# Designing a nanobody against a CENP-V/GFA domain

Target, a CENP-V/GFA domain-containing protein from Gammaproteobacteria: MDSYDGNCGCGKVTFSLSLPKLLHQYSPRKCDCDFCVARDIAYLSDPEGLLDIECSEPLDVQRQGSDQAEFVSCPHCKSVIAATFQAREKRVGAVNAALLQARSALGESMVVSPKVLTPAQKVARWQTLWLTVKMPGGARR

Starting nanobody: QVQLVESGGGLVQAEGSLRLSCLVSGDTSKVVFLGWYRQAPGKQREFVARIDTKGRTKYADSVRGRFTISKDNSKKTLYLQMGSLQPEDTAVYYCRLLRLDDYWGQGTQVTVSS

Co-folded model of the target and the binder:
């Protein structure tokens, strides 16, 4: 596994992304929902990957769309760090690929349309595609 | 399956130094990094320093230049050398082993008196 660093626009939130493959082997996924399109977000994940998020202040956590996924953002600059979902004993998620320091090594992005899935199909998809997320306690709203 | 035991905490005067140790035992396969965190009373636990398997280090801004993280693989021990200590560094310090199953030590108290 290799680790890659990233940060929000202002530097207050930092993270470490661990992946089983090299970055060029990944194609980030652009979600076509209004929230993600407005922010030009492409997500990166691997079910064997790990995202560890650090911030000295509580992270902003908000729900969007069907009110299932929780979007984790910097409390200062509002950069979206990751889309997450709290499963029974772990949080899973996908990181905003634009925030990786080594982002130029990534493969070409592709568009996906998760909005055509039912709520249960979205959860199943997340649990098969998304990585394990670790973040400071008290980050939930 | 993994145990982390911190030692080296105590009471020290401002501008003093301490070295914390964390003995790592058990299965250490697939480790992402080892790190130090701290929690002062009434505050959220915060990142201090980490070191990955390639020896790359990262520090919180508040300790950069004063603290040094290191490891000795033969002794399975993680260290935190703390210099120029200030009262604001007073906290319980925790060792962490990060992998998919996240592990924490019991913590060791560091108290910096003025």

The site is a surface of strands and loops bearing several acidic side chains. Initially, binder R50 pairs with target D5, K54 with target D2, and R96 with target D52 and E54. Numbering is sequential along each chain, and residues belong to the binder unless called the target's.

All structures and binding effects here are computed, not measured. Each mutant is built from and compared with the best design so far, called the reference.

## V32I/K58F

Problem: V32 in CDR1 rests against target S18, and K58 in CDR2 grazes target T14. Would V32I/K58F disrupt binding?

Solution: Yes, severe disruption is predicted. No reliable complex emerges, and these modest original contacts do not explain why.

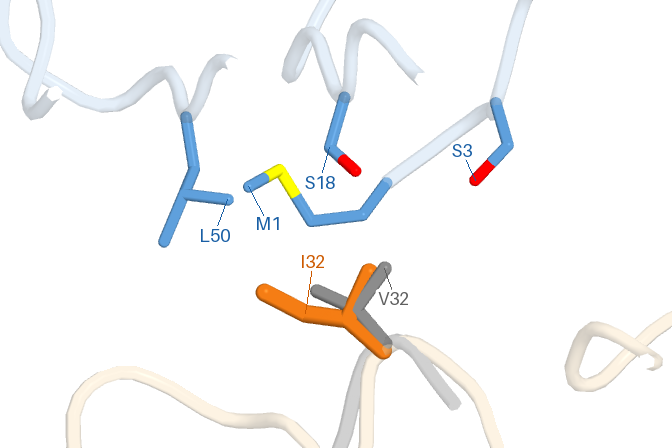
V32I near target M1, S3, S18 and L50, with the old side chain gray, the new one orange and target residues blue. Only one of the repeated predictions is pictured each time, with dashes for its possible hydrogen bonds; the text goes by what most predictions agree on, which may be fewer bonds.

## D52N/L98R

Problem: D52 in CDR2 has no stable partner, while L98 in CDR3 lies against target L50 and D52. What is the expected outcome of D52N/L98R?

Solution: Probably improved binding, and this becomes the reference. R98 keeps leucine's contacts and adds a salt bridge to target D52, despite approaching the positive target K134. N52 brushes target S3 and D5. Elsewhere, F33 meets target S16 and D52, R50 hydrogen-bonds to the target F15 backbone, and D102 leaves target K134. Both mutations plausibly suit an acidic surface, one removing negative charge and the other adding positive charge.

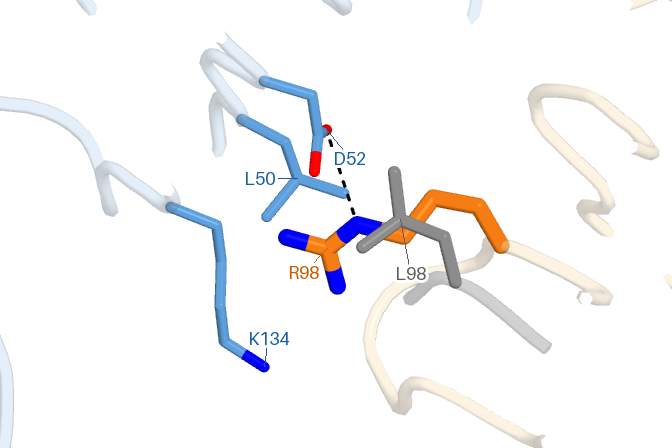
L98R beside target L50, D52 and K134.

## R50T/K58S

Problem: In CDR2, R50 engages target D5, S16 and the F15 backbone, and K58 leans on target D5. What is the binding consequence of R50T/K58S?

Solution: Greatly reduced binding is predicted, with no dependable pose. Short, neutral side chains probably cannot replace the reach and charge lost around target D5.

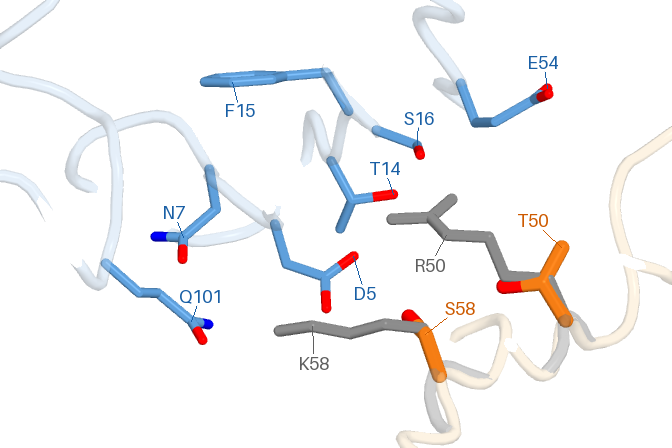
R50T/K58S overlaid on the reference pose, near target D5, T14, F15 and S16.

## K58F/L100R

Problem: K58 contacts target D5, while L100 in CDR3 only skims target L50. How does K58F/L100R compare with the reference in affinity?

Solution: It is predicted to outperform the reference and replaces it. F58 spreads across target D5, T14 and Q101, while R100 forms a salt bridge and a backbone hydrogen bond with target E48. A broad ring and a new charge pair could each help. The earlier setback with K58F may therefore reflect V32I or the different background.

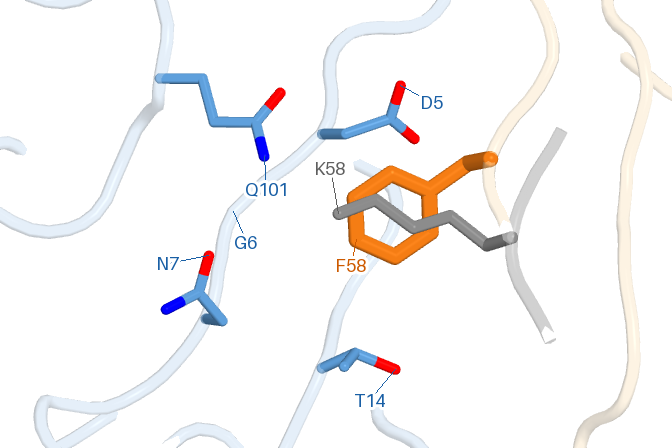
K58F among target D5, N7, T14 and Q101.

## R56Y/R99F

Problem: R56 in CDR2 pairs with target D5 and hydrogen-bonds to the target S3 backbone. R99 in CDR3 hardly reaches target L50. Would R56Y/R99F disrupt binding?

Solution: Yes, drastically in the model, which cannot settle on a complex. Losing R56's polar contacts is a likely cause, though both mutations remove positive charge.

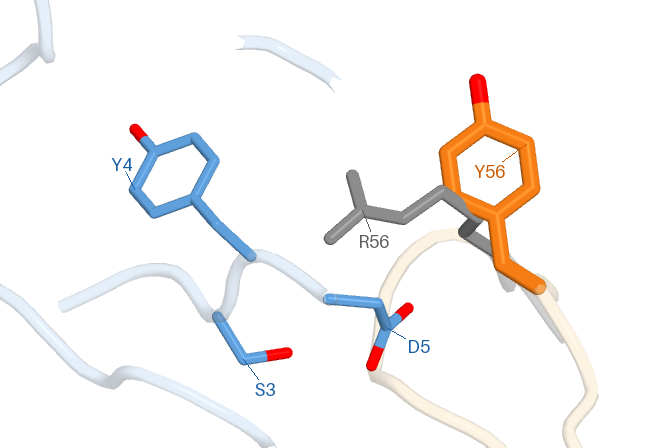
R56Y near target S3, Y4 and D5.

## R50W/K54H

Problem: R50 contacts target D5, F15 and S16, and K54 in CDR2 forms a salt bridge with target D2. What is the expected outcome of R50W/K54H?

Solution: Probably much weaker binding, with no trustworthy pose. Tryptophan is uncharged and histidine mostly so, which would forfeit the salt bridges at both positions.

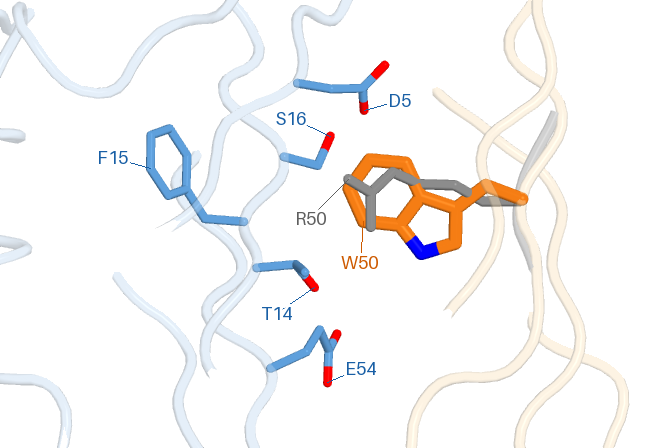
R50W overlaid on the reference pose, near target D5, F15, S16 and E54.

## R98L/R100K

Problem: R98 pairs with target D52 and lies against target L50 and K134, while R100 holds target E48. What does R98L/R100K mean for binding?

Solution: Sharply reduced binding is predicted, and the placement is uncertain. Leucine cannot form a salt bridge, and lysine, though positive, may not reproduce arginine's hydrogen bonds.

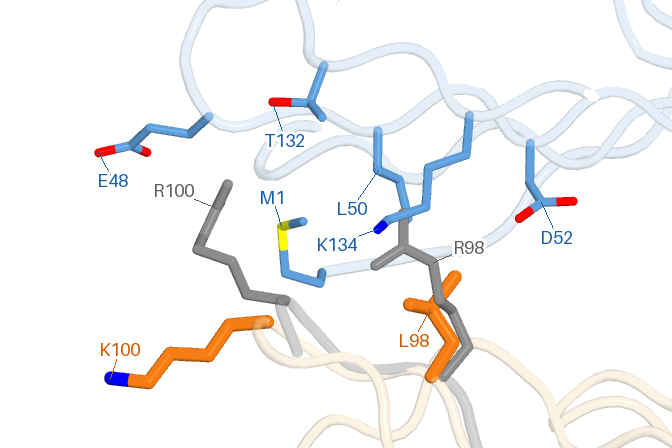
R98L/R100K near target E48, L50, D52 and K134.

## F58K/R98L

Problem: F58 covers target D5, T14 and Q101, and R98 pairs with target D52. How does the affinity of F58K/R98L compare?

Solution: Its predicted affinity falls far short of the reference. K58 retains only target T14, and L98 touches target L50 and D52 without a salt bridge. F33 and R50 lose target S16, R50 loses its backbone hydrogen bond, and R100 nears the like-charged target K90. The loosening appears to spread beyond the mutated positions.

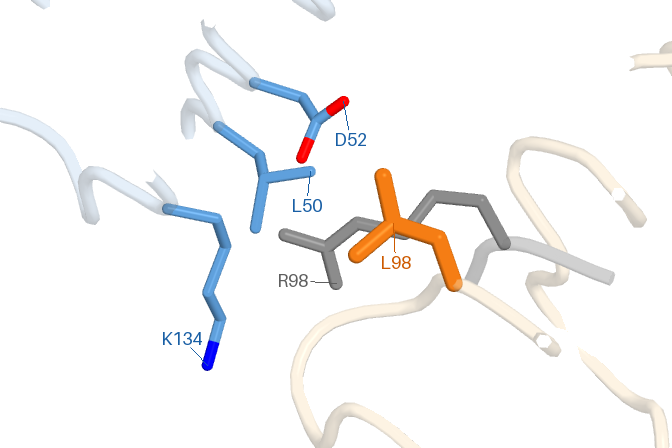
R98L beside target L50, D52 and K134.

## N52D/R98L

Problem: N52 lightly touches target D2 and S3, and R98 pairs with target D52. Would N52D/R98L disrupt binding?

Solution: Yes, a large loss is predicted. Binder D52 finds no lasting partner. L98 still lies against target L50, D52 and K134, but without the salt bridge, and R100 loses its own to target E48. R50 leaves target S16, and F58 leaves target D5. This reversal supports the value of N52 and R98 together without separating them.

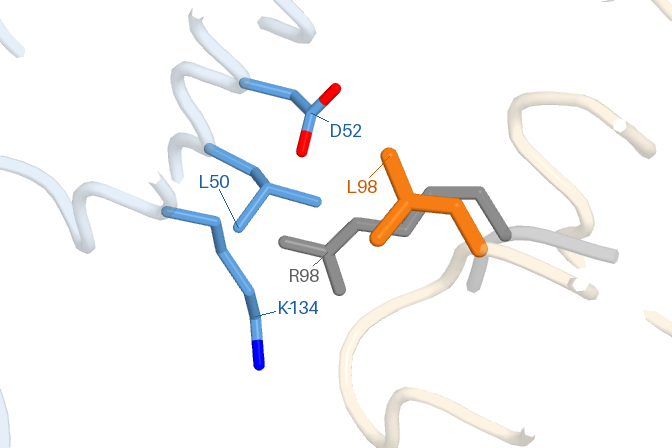
R98L with target L50, D52 and K134.

## R98S/R100I

Problem: R98 and R100 link CDR3 to target D52 and E48, respectively. What is the expected outcome of R98S/R100I?

Solution: Probably far poorer binding, as no convincing complex forms. Neither small serine nor nonpolar isoleucine can balance a carboxylate's charge, which likely leaves the loop poorly anchored.

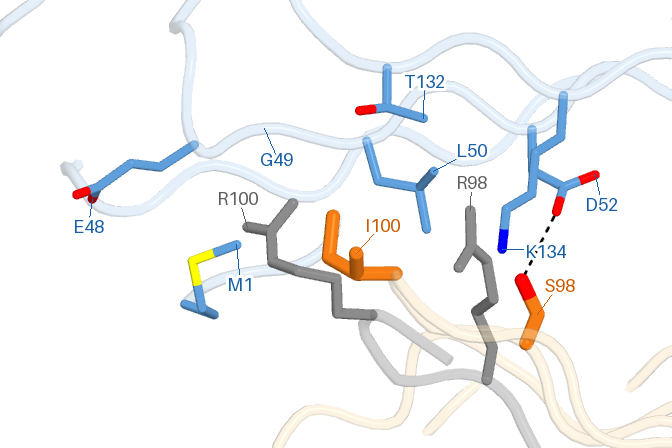
R98S/R100I near target E48, L50, D52 and K134.

## K54D/R100K

Problem: K54 pairs with target D2, and R100 with target E48. What is the binding consequence of K54D/R100K?

Solution: Heavily reduced binding is predicted, with the pose unresolved. Aspartate at 54 would face another acid and probably repel it. R100K again has an accompanying mutation, so its own cost remains unknown.

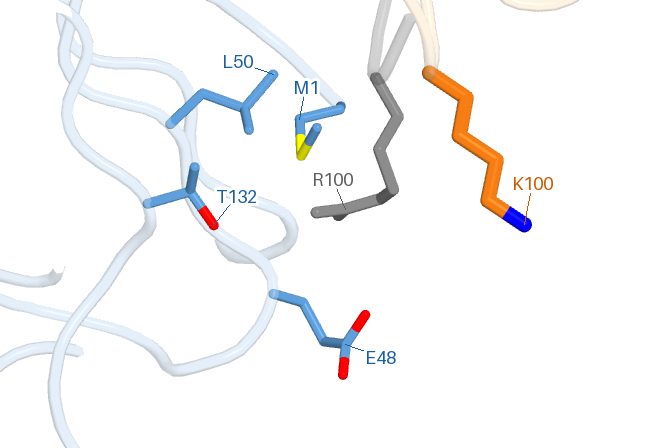
R100K overlaid on the reference pose, near target M1, E48, L50 and T132.

## R50Y/R100Y

Problem: R50 and R100 each combine a salt bridge, to target D5 and E48 respectively, with a hydrogen bond to the target backbone. How does R50Y/R100Y compare in affinity?

Solution: It is predicted to trail the reference by a wide margin and has no reliable placement. Tyrosine can donate a hydrogen bond but lacks the positive charge both sites seem to favor.

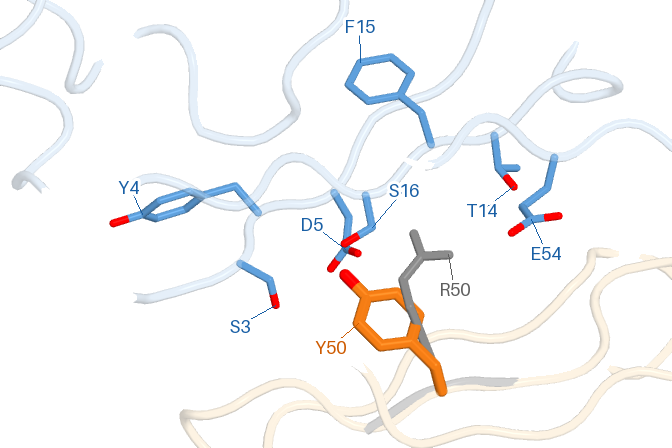
R50Y overlaid on the reference pose, near target D5, F15, S16 and E54.

## F58Y/R98L

Problem: F58 rests on target D5, T14 and Q101, and R98 pairs with target D52. Would F58Y/R98L disrupt binding?

Solution: Yes, severely according to the prediction, which yields no credible pose. R98L fares badly with every accompanying mutation tried, making it a stronger suspect than tyrosine's added hydroxyl.

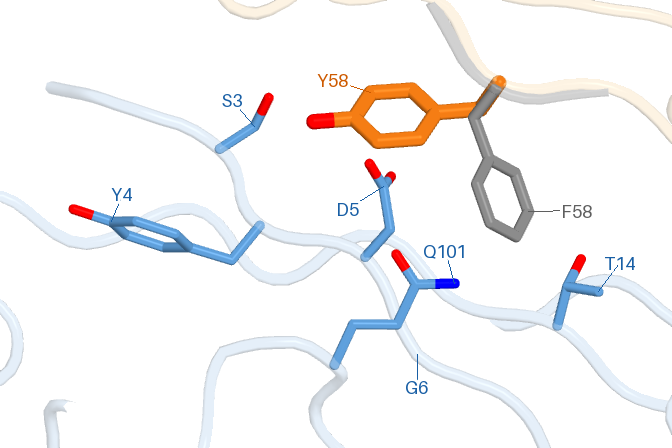
F58Y overlaid on the reference pose, near target D5, T14 and Q101.

## F33Y/T53S

Problem: F33 in CDR1 lies against target S16 and D52, while T53 in CDR2 has no consistent contact. What is the expected outcome of F33Y/T53S?

Solution: Probably improved binding, and the mutant becomes the reference. Y33 keeps target S16 and hydrogen-bonds to target D52, while S53 just reaches target M1. R96 settles against target D52, and framework Q44 forms a backbone-to-backbone hydrogen bond with target S56. However, Y37 loses its hydrogen bond to target E54, and F47 loses contact with that residue. Giving a carboxylate a hydroxyl partner is a plausible benefit, though Y33 is not tested alone.

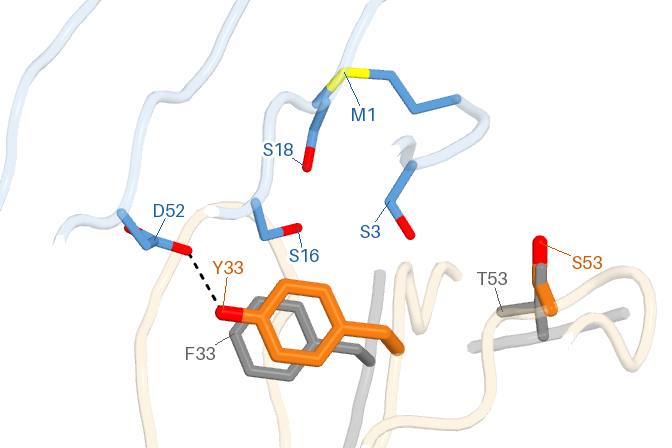
F33Y/T53S near target M1, S16 and D52.

## R56S/F58Y

Problem: R56 now pairs with target D2 and hydrogen-bonds to the target S3 backbone, while F58 covers target D5 and Q101. What does R56S/F58Y mean for binding?

Solution: Reduced binding is predicted. Binder S56 makes no sustained contact. Y58 keeps the ring's contacts, adds target T14 and hydrogen-bonds to target N7. Y37 and F47 regain their interactions with target E54, but Q44 and E46 leave target S56. The gains apparently fail to offset the lost arginine and framework contacts.

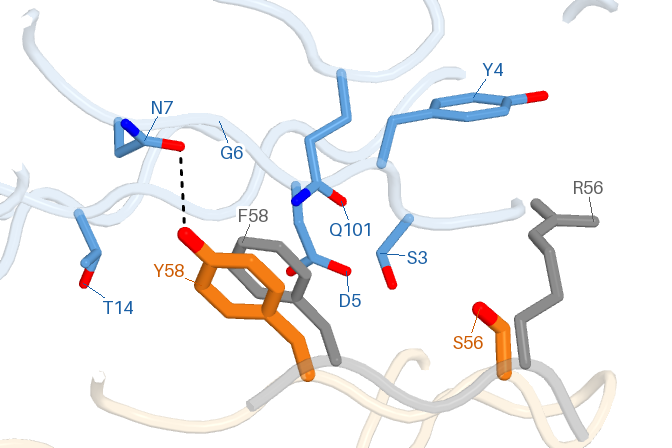
R56S/F58Y near target S3, D5, N7, T14 and Q101.

## R96Y/R98H

Problem: In CDR3, R96 forms salt bridges with target D52 and E54, and R98 also pairs with target D52. How does R96Y/R98H compare in affinity?

Solution: It falls far below the reference in predicted affinity, without a well-defined complex. Largely neutral rings probably leave these neighboring acids short of countercharge.

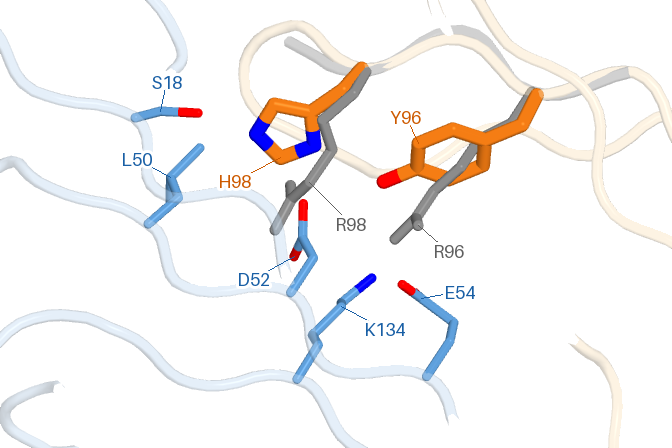
R96Y/R98H overlaid on the reference pose, near target L50, D52, E54 and K134.

## F58L/D102W

Problem: F58 contacts target D5 and Q101, and D102 in CDR3 now forms a salt bridge with target K134. Would F58L/D102W disrupt binding?

Solution: Yes, major disruption is predicted, with no secure pose. Leucine lacks the ring's flat surface and tryptophan cannot keep the charge pair, so either could be responsible.

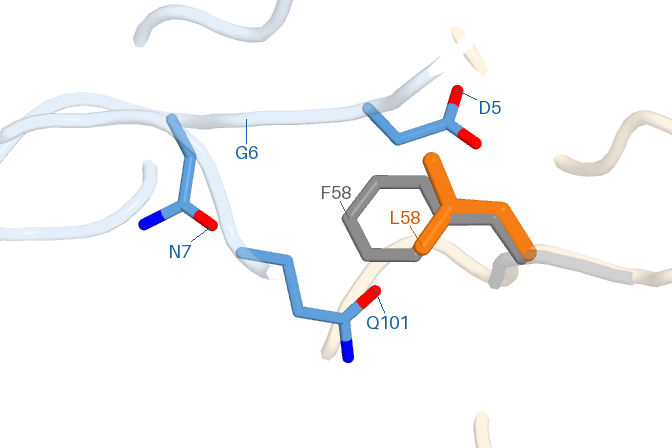
F58L overlaid on the reference pose, near target D5, G6, N7 and Q101.

## The resulting design

The best design carries F33Y/D52N/T53S/K58F/L98R/L100R. It is predicted to bind far better than the starting nanobody, with a confidently modelled interface.

Final sequence: QVQLVESGGGLVQAEGSLRLSCLVSGDTSKVVYLGWYRQAPGKQREFVARINSKGRTFYADSVRGRFTISKDNSKKTLYLQMGSLQPEDTAVYYCRLRRRDDYWGQGTQVTVSS

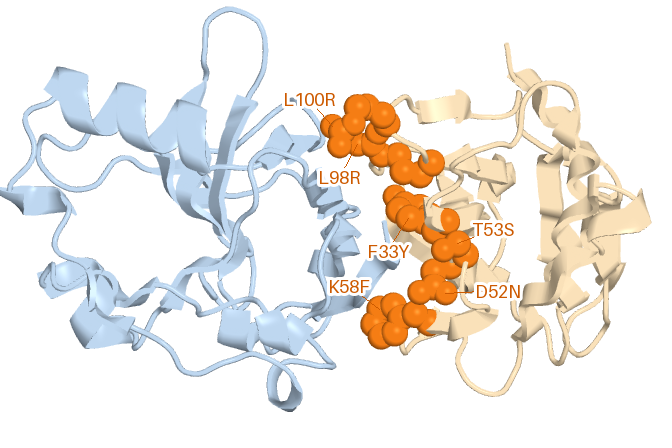
The whole final complex, with the target pale blue, the binder pale orange and side chains that differ from the start as orange spheres.

## What this target wants from a binder

The predictions favor long, positive side chains facing the target's acids. R50 serves target D5 and E54, R56 serves target D2, R96 serves target D52 and E54, and R98 reinforces the hold on target D52. R50, R56 and R100 also hydrogen-bond to the target backbone, which is R100's remaining link to target E48 in the final model. K54 seems worth keeping, although its salt bridge is absent from that model.

Around these, the predictions favor tyrosine at 33 to hydrogen-bond with target D52, neutral asparagine at 52 for target D2 and S3, and an aromatic ring at 58 over target D5 and Q101. An acid suits position 102, opposite target K134. Framework K43, Q44 and E46 extend the interface to target S56.

The predictions disfavor acids at 52 or 54 and replacing the interface arginines with short, aliphatic or aromatic residues. Because every mutant changes two positions, these preferences are inferences from paired mutations.